Mutating an antibody Fv against a Thermoprotei acetyltransferase

The target is an acetyltransferase from Thermoprotei, possibly a single domain of it: MKIIIDGDCEAPLVLLDRYISFFGEVDPVKGIVKPENIHIGGKALVFKGSRGSTVGSYIIYALKYYGHRPACFIVKEAEPILISGCVLADIPLFIARDYDYLVQLVSSIRNGVVRHVRGEEYVEIKEL

The starting Fv, numbered sequentially along each chain: VH: QVQLQQWGAGLLKPSETLSLTCAVYGGSISGHFWSWIRQPPGKGLEWIGEIKPGAKGKYNPSLKSRVTISVDTSKNQFSLKLSSVTAADTAVYYCARLSLQDDHNILDNWGQGTLVTVSS VL: DVVMTQSPLSLPVTPGEPASISCRSSQSLRTLDGENSLDWYLQKPGQSPQLLIYLASYRASGVPDRFSGSGSGTDFTLKISRVEAEDVGVYYCMQLLYKPVTFGQGTKVEIK

Structure prediction before any mutation:
Amino acid sequence: MKIIIDGDCEAPLVLLDRYISFFGEVDPVKGIVKPENIHIGGKALVFKGSRGSTVGSYIIYALKYYGHRPACFIVKEAEPILISGCVLADIPLFIARDYDYLVQLVSSIRNGVVRHVRGEEYVEIKEL
Amino acid sequence: QVQLQQWGAGLLKPSETLSLTCAVYGGSISGHFWSWIRQPPGKGLEWIGEIKPGAKGKYNPSLKSRVTISVDTSKNQFSLKLSSVTAADTAVYYCARLSLQDDHNILDNWGQGTLVTVSS
Amino acid sequence: DVVMTQSPLSLPVTPGEPASISCRSSQSLRTLDGENSLDWYLQKPGQSPQLLIYLASYRASGVPDRFSGSGSGTDFTLKISRVEAEDVGVYYCMQLLYKPVTFGQGTKVEIK
Repeated sequence: MKIIIDGDCEAPLVLLDRYISFFGEVDPVKGIVKPENIHIGGKALVFKGSRGSTVGSYIIYALKYYGHRPACFIVKEAEPILISGCVLADIPLFIARDYDYLVQLVSSIRNGVVRHVRGEEYVEIKEL
Repeated sequence: QVQLQQWGAGLLKPSETLSLTCAVYGGSISGHFWSWIRQPPGKGLEWIGEIKPGAKGKYNPSLKSRVTISVDTSKNQFSLKLSSVTAADTAVYYCARLSLQDDHNILDNWGQGTLVTVSS
Repeated sequence: DVVMTQSPLSLPVTPGEPASISCRSSQSLRTLDGENSLDWYLQKPGQSPQLLIYLASYRASGVPDRFSGSGSGTDFTLKISRVEAEDVGVYYCMQLLYKPVTFGQGTKVEIK
């Protein structure tokens, strides 16, 4: 894992194997990603990264404002919009060294937990 | 709407391989975990294992060395093989689907059950 | 393995009276998001198990409201407020939070 924004994370793992347009696909008041209607507040979200409008950074911040701050993000790639939003919302942000392997691993997990302590060089993914 | 239909040989000799198939109707096999559970006559339920299409199966450690669960997505089916059977493997075998309800997995659909008897 | 212990194992009941079944787990079933991952199933005579209660207290679709679940952590209860003849069968608690998935021993409910 490459650490872009360090911070503690201990949370249920959620996989959404695609890019997310935070402006177009995220409802920050409800804390869900559409169209799947997946709740992401308090979760460790694994996804490819952000796409779309530069306003997406403010939607990421709005998740925190409305009480749905994700616990951390693990991504394939981190673009400036995603990084800026995570800084604003205090969301730890990690890049997977081998994202496709990570997706293969976590796709077979139904009760996964991400665990990371600030200052450590690794992010643990465990199945209960 | 989703229905599971299971079949396979009901009478085996010791050392043979148990082989059961579960067909899924009214929905796709992709995107779900699929389980096998067994119940010895007059006794409780025991989880055998589960599989999600595209991944390796996960198995009860008590059976791990003898069990394989497989998926055939082209037929919308999944199967159970249990090798080197003994009389202790006599049970009703159920297939079941895991579905998400309120972000949690539940066993919401079960097959009709197949009695497998291992002669002594 | 998480051991699930039910009591009683046999529960003869008179129709119209309440019934209560206890389930205890050898470790906490509380999830990180604060739910309790404990499910209840009923296996009627000659049938496959059917879901009654999930997450300790939520009734599955089509389950009458005379069935209720409660509890948290390691201690859980299924209650039937007024037992009907159709409620006979074996009740199981189950956890699928940890692998292997484990069931209680079953509680056989039958009419006196």

All structures and binding effects here come from computation, not from measurement.

The first candidate, VH p.Asp103Glu, is predicted to leave the binder's hold on the target about as it was. In CDR-H3, Asp103 only grazes target His39 and Lys43. The longer glutamate packs against His39, hydrogen-bonds to it and forms a salt bridge with Lys43. These contacts bring no clear gain, so the starting design remains the baseline.

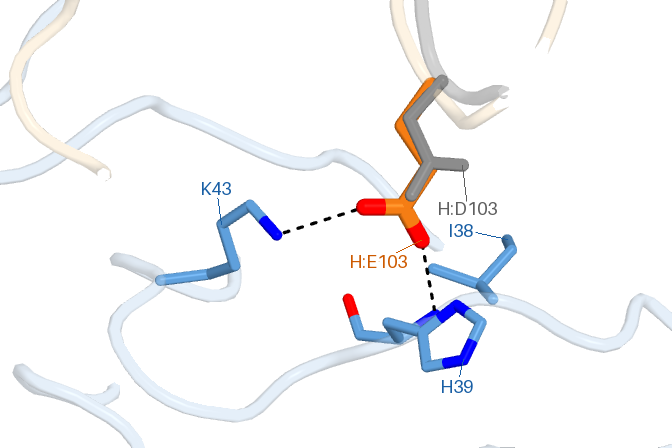
VH p.Asp103Glu, with the old side chain in gray, the new one in orange, and target Ile38, His39 and Lys43 in blue. Dashes in these pictures mark polar contacts in a single prediction; a bond that most other predictions lack is treated as absent in the text.

Under VH p.Leu98Gln / VL p.Leu96Glu, predicted affinity moves sharply downward. Both leucines, in CDR-H3 and CDR-L3, lie against target Arg110, and the candidate has no reliable bound structure. Making both polar may strip the arginine of nonpolar cover, though their effects cannot be separated.

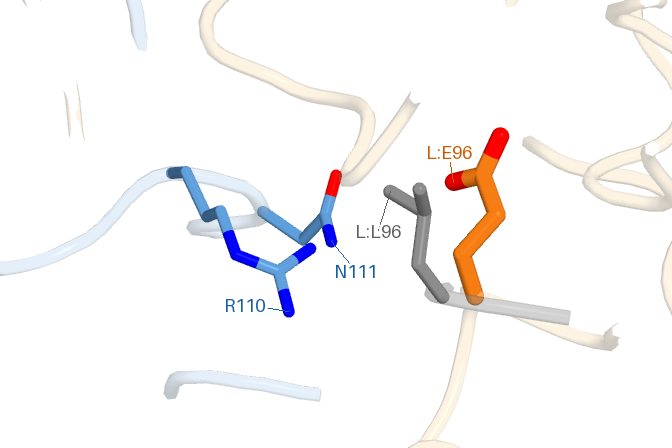
VL p.Leu96Glu, overlaid on the baseline pose beside target Arg110 and Asn111.

If VH p.Phe33Glu / VL p.Lys99Gln is made, the Fv is expected to bind far worse. VH Phe33 in CDR-H1 rests on target Ser108 and Arg110, while VL Lys99 in CDR-L3 forms a salt bridge with target Glu127. No dependable pose emerges, plausibly because a broad packing surface and a charge pair disappear together.

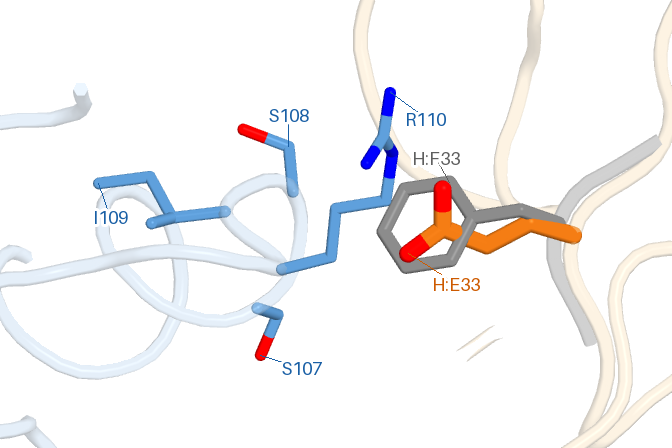
VH p.Phe33Glu, overlaid on the baseline pose beside target Ser107 through Arg110.

With VH p.Asp103Glu / VL p.Asp33Glu, the binder is expected to bind more tightly. VL Asp33 in CDR-L1 has no stable target contact, but glutamate, one methylene longer, reaches target Pro12 and pairs with target Lys43. VH Glu103 pairs with the same lysine and touches target His39. Since the VH mutation alone is neutral, the gain probably depends on VL Glu33, by itself or in partnership. This candidate becomes the baseline.

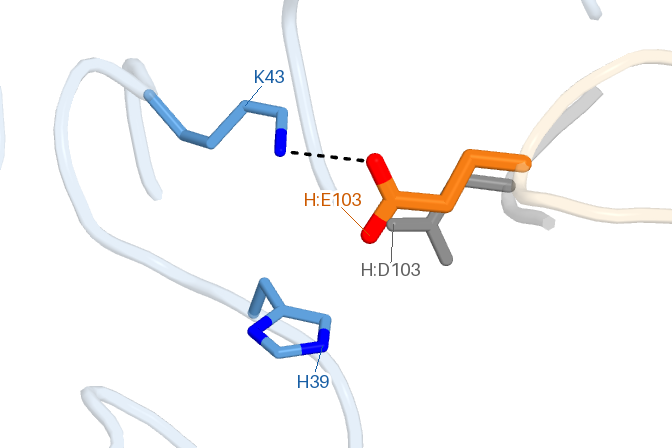
VH p.Asp103Glu beside target His39 and Lys43.

VH p.Leu98Gly / VL p.Leu96Val leaves the modelled hold far looser than the baseline's. Glycine removes one side chain that flanks target Arg110, and valine shortens the other. The arginine may lose its snug surroundings, but the complex is too uncertain to show new contacts.

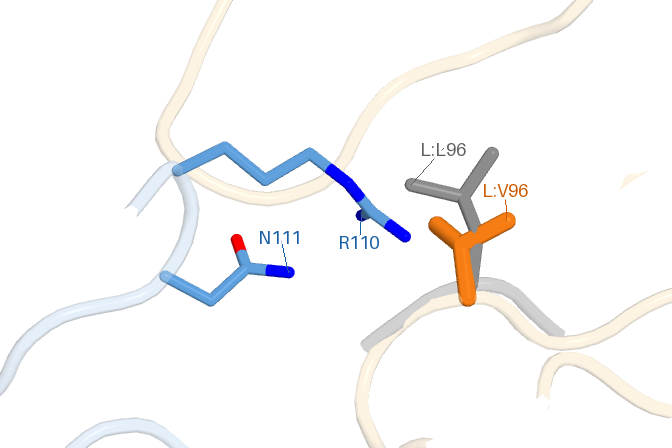
VL p.Leu96Val, overlaid on the baseline pose beside target Arg110 and Asn111.

Under VH p.Phe33Met / VL p.Leu97Pro, computed affinity drops steeply. VH Phe33 covers target Ser108 and Arg110, while VL Leu97 touches target Leu128 and makes a backbone hydrogen bond to target Asn111. The candidate cannot be placed reliably. Losing the flat ring could be responsible, as could proline, which lacks an amide hydrogen and may bend CDR-L3.

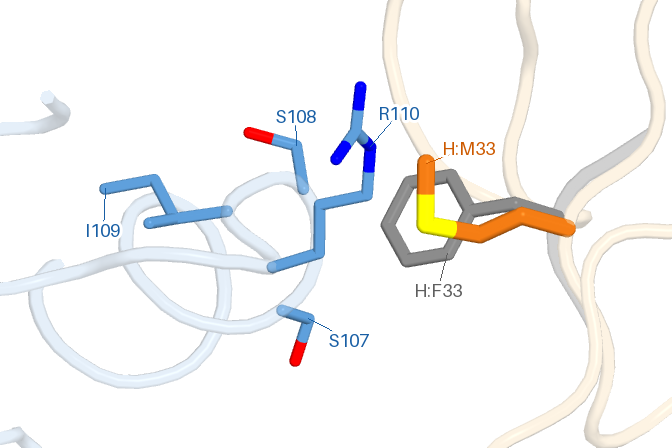
VH p.Phe33Met, overlaid on the baseline pose beside target Ser107 through Arg110.

If VL p.Leu32Met is made, the Fv is predicted to bind about equally well. Leucine and methionine at this CDR-L1 position both lie against target Glu10, Ala11, Pro12 and Val113. The patch appears to accept either of these similarly sized hydrophobic side chains, and the baseline keeps leucine.

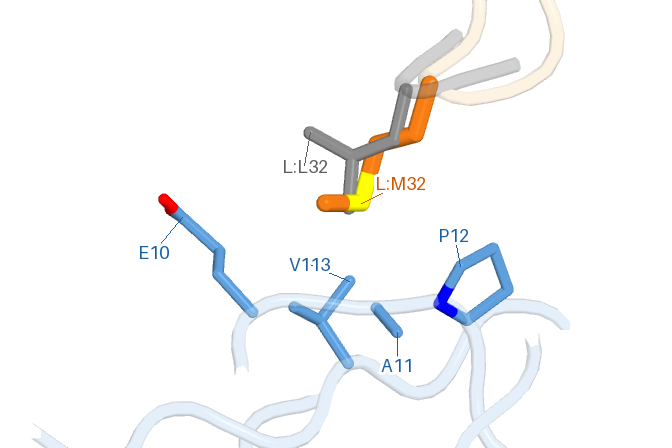
VL p.Leu32Met beside target Glu10, Ala11, Pro12 and Val113.

With VH p.Glu50Gln / VL p.Leu32Ala, the binder is expected to bind much less tightly. VH Glu50 in CDR-H2 makes a salt bridge to target Arg110 that neutral glutamine cannot form, and alanine offers little bulk to the patch around target Pro12. Either loss could matter, and there is no trustworthy structure to inspect.

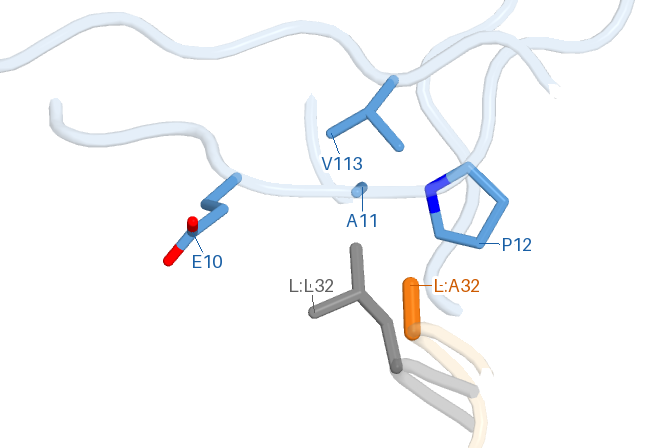
VL p.Leu32Ala, overlaid on the baseline pose beside target Glu10, Ala11, Pro12 and Val113.

VL p.Leu32Ile / VL p.Leu96Phe greatly loosens the predicted hold. The original leucines meet the target's Pro12 patch and Arg110, respectively, and the new contacts cannot be assigned with confidence. Both replacements remain hydrophobic, which suggests a problem of shape, from either the earlier branching of isoleucine or the bulk of phenylalanine.

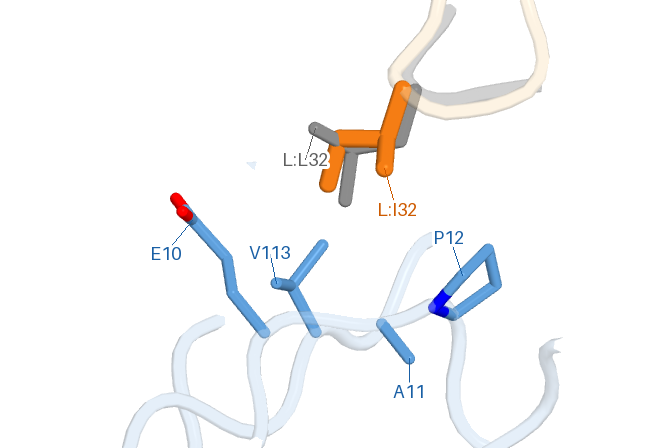
VL p.Leu32Ile with target Glu10, Ala11, Pro12 and Val113.

Under VH p.Leu98Ile / VL p.Leu96Glu, predicted affinity moves upward. VH Ile98 preserves the packing against target Arg110. VL Glu96 exchanges leucine's packing and backbone bond to that arginine for a salt bridge, and adds a hydrogen bond to target Asn111. Nearby, VL Lys99 gains a backbone bond with target Leu128, while VL Leu97 loses its bond to Asn111. The same glutamate fares badly alongside VH Gln98, so a hydrophobic residue at VH 98 seems important, although the baselines also differ. Both mutations carry forward.

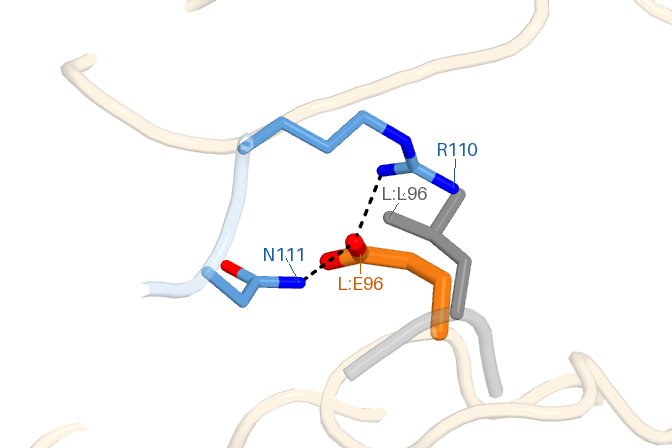
VL p.Leu96Glu beside target Arg110 and Asn111.

If VL p.Pro100Tyr is made, the Fv is computed to bind better. Neither residue has a lasting contact with the target, so the effect is probably indirect, perhaps through a more adaptable CDR-L3. VH Asn105 gains a hydrogen bond to target Asn111, and VL Glu96 a backbone bond to target Arg110. VL Lys99 loses its salt bridge with target Glu127, VH Lys58 replaces it as the positive charge near Arg110, and VL Leu32 leaves target Pro12. The tyrosine joins the baseline.

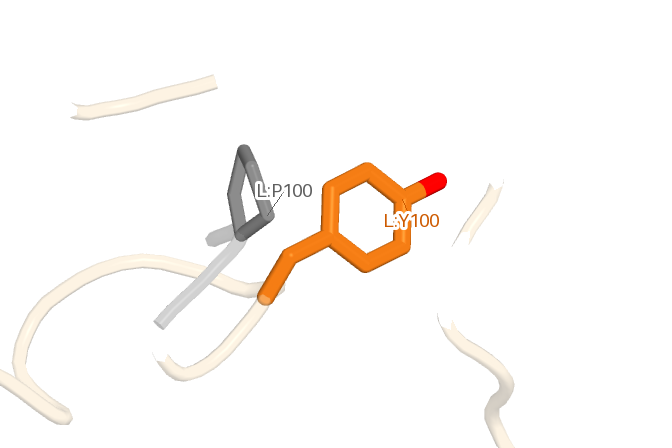
VL p.Pro100Tyr, with no target residue near enough to be drawn.

With VH p.Ala55Tyr / VH p.Asn105Leu, much weaker binding is expected. The small VH Ala55 in CDR-H2 sits against target Ser107 and Ser108, and VH Asn105 in CDR-H3 touches target Arg110 while bonding to Asn111. Tyrosine may crowd the serines, and a leucine side chain cannot hydrogen-bond, but no credible pose is available to check either idea.

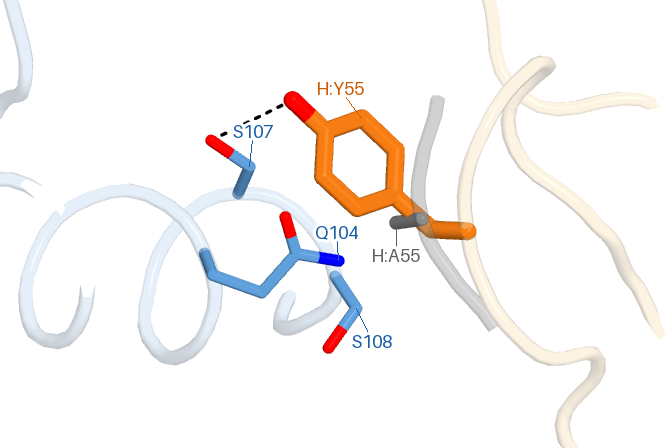
VH p.Ala55Tyr with target Gln104, Ser107 and Ser108.

VL p.Glu96Met leaves the modelled hold roughly unchanged. Methionine gives up the salt bridge with target Arg110 and the side-chain bond to target Asn111, but packs along the arginine and keeps the backbone bonds to both. VH Asn105 loses its bond to Asn111, while VL Leu32, Tyr98 and Lys99 gain contacts with target Pro12, Arg110 and Glu127, respectively. The exchanges seem to balance, and the baseline retains glutamate.

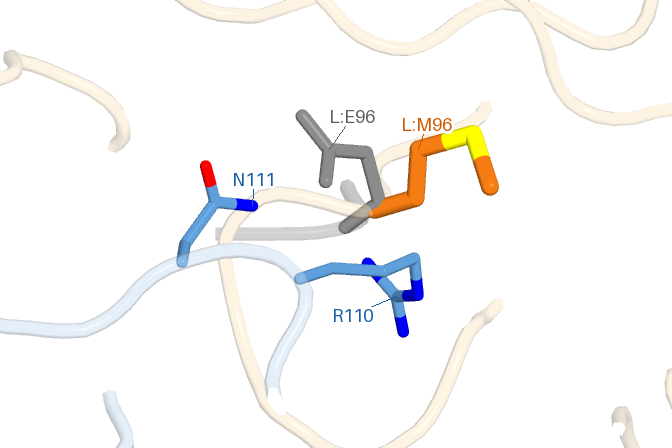
VL p.Glu96Met beside target Arg110 and Asn111.

Under VH p.Phe33Ser / VL p.Leu32Asn, predicted affinity falls a long way. Polar side chains replace the ring over target Ser108 and Arg110 and the leucine against target Glu10, Ala11 and Val113. The binding geometry becomes uncertain, likely because nonpolar packing is lost at one or both sites.

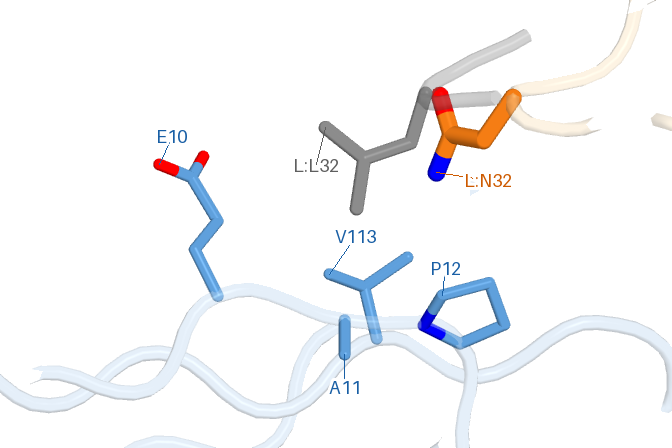
VL p.Leu32Asn with target Glu10, Ala11, Pro12 and Val113.

If VH p.Glu103Tyr is made, the Fv is predicted to bind worse. Tyrosine packs against target His39 and hydrogen-bonds to it, but the salt bridge with target Lys43 is gone. Renewed pairing of VL Lys99 with target Glu127 does not make up the difference. A negative charge near Lys43 appears to be worth more than contact with His39.

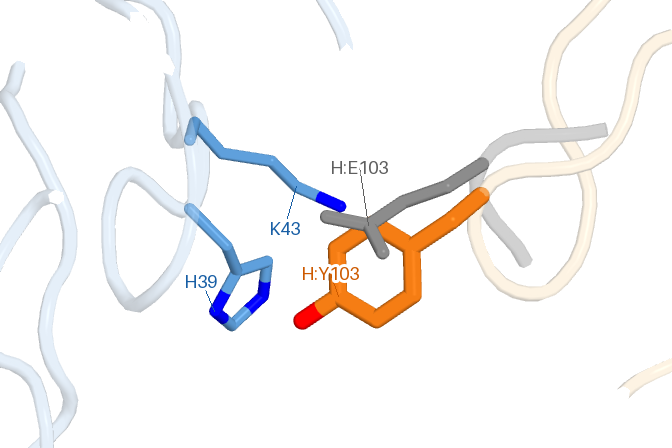
VH p.Glu103Tyr beside target His39 and Lys43.

With VL p.Val101Asp, the binder is expected to bind less tightly. This CDR-L3 valine only brushes target Arg110, whereas aspartate forms a salt bridge with it. However, VH Asn105 loses its hydrogen bond to target Asn111, and VL Glu96 its backbone bond to Arg110. Another acid at an arginine already paired with VH Glu50 and VL Glu96 may cost more in repulsion and desolvation than it returns.

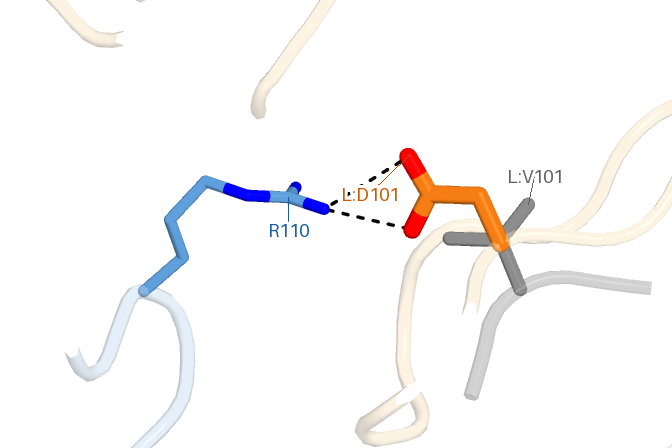
VL p.Val101Asp beside target Arg110.

VH p.Glu103Ser / VL p.Glu96Gln leaves the computed hold far looser. Serine loses the salt bridge with target Lys43 and scarcely reaches target His39. Glutamine packs against target Arg110 and hydrogen-bonds to it, but without a charge pair. The bonds from VH Asn105 to target Asn111 and from VL Lys99 to Arg110 also vanish. Since uncharged methionine is tolerated at VL 96, the lost VH acid is a plausible contributor, though neither mutation is tested alone.

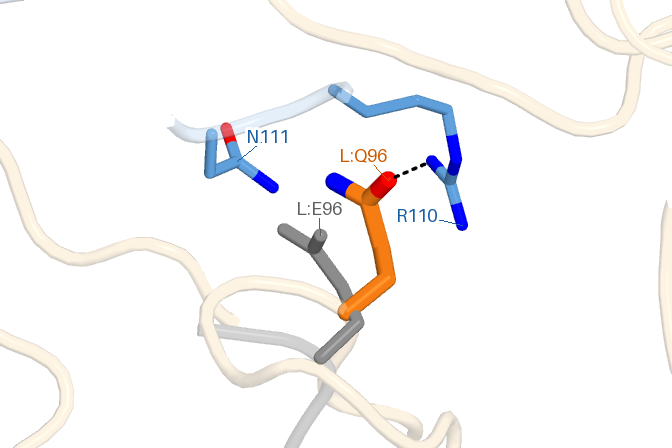
VL p.Glu96Gln beside target Arg110 and Asn111.

The best design overall carries VH p.Leu98Ile / VH p.Asp103Glu / VL p.Asp33Glu / VL p.Leu96Glu / VL p.Pro100Tyr. Its interface is confidently modelled, and it is predicted to bind far better than the starting Fv.

Its sequence: VH: QVQLQQWGAGLLKPSETLSLTCAVYGGSISGHFWSWIRQPPGKGLEWIGEIKPGAKGKYNPSLKSRVTISVDTSKNQFSLKLSSVTAADTAVYYCARISLQDEHNILDNWGQGTLVTVSS VL: DVVMTQSPLSLPVTPGEPASISCRSSQSLRTLEGENSLDWYLQKPGQSPQLLIYLASYRASGVPDRFSGSGSGTDFTLKISRVEAEDVGVYYCMQELYKYVTFGQGTKVEIK

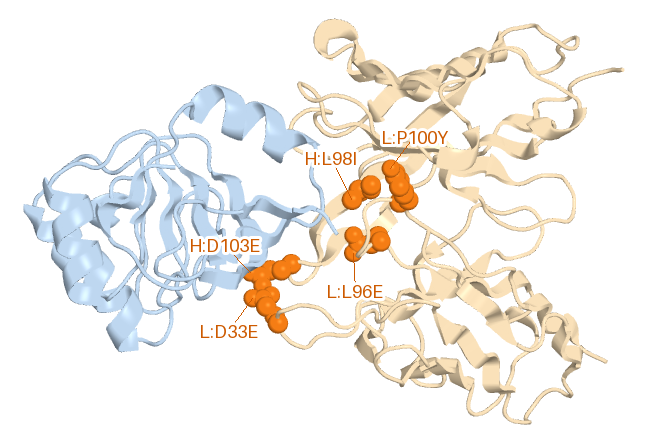
The final complex, with the target in pale blue, the binder in pale orange and side chains that differ from the start as orange spheres.

The predictions favor a binder that surrounds target Arg110 with both packing and negative charge: an aromatic ring at VH 33, leucine or isoleucine at VH 98, glutamate at VH 50, and glutamate or methionine at VL 96. VH Asn105 and the CDR-L3 backbone supply hydrogen bonds to target Asn111, and tyrosine is preferred to proline at VL 100, apparently for indirect reasons. At target Lys43, they favor glutamates reaching from VL 33 and VH 103, and at the patch around target Ala11 and Val113, leucine or methionine at VL 32.

They argue against an extra acid at VL 101 and against trading away the acid at VH 103. On the less direct evidence of paired mutations, they also discourage small or polar residues at VH 33, VH 98 and VL 32, bulk at VH 55, valine or phenylalanine at VL 96, and proline at VL 97.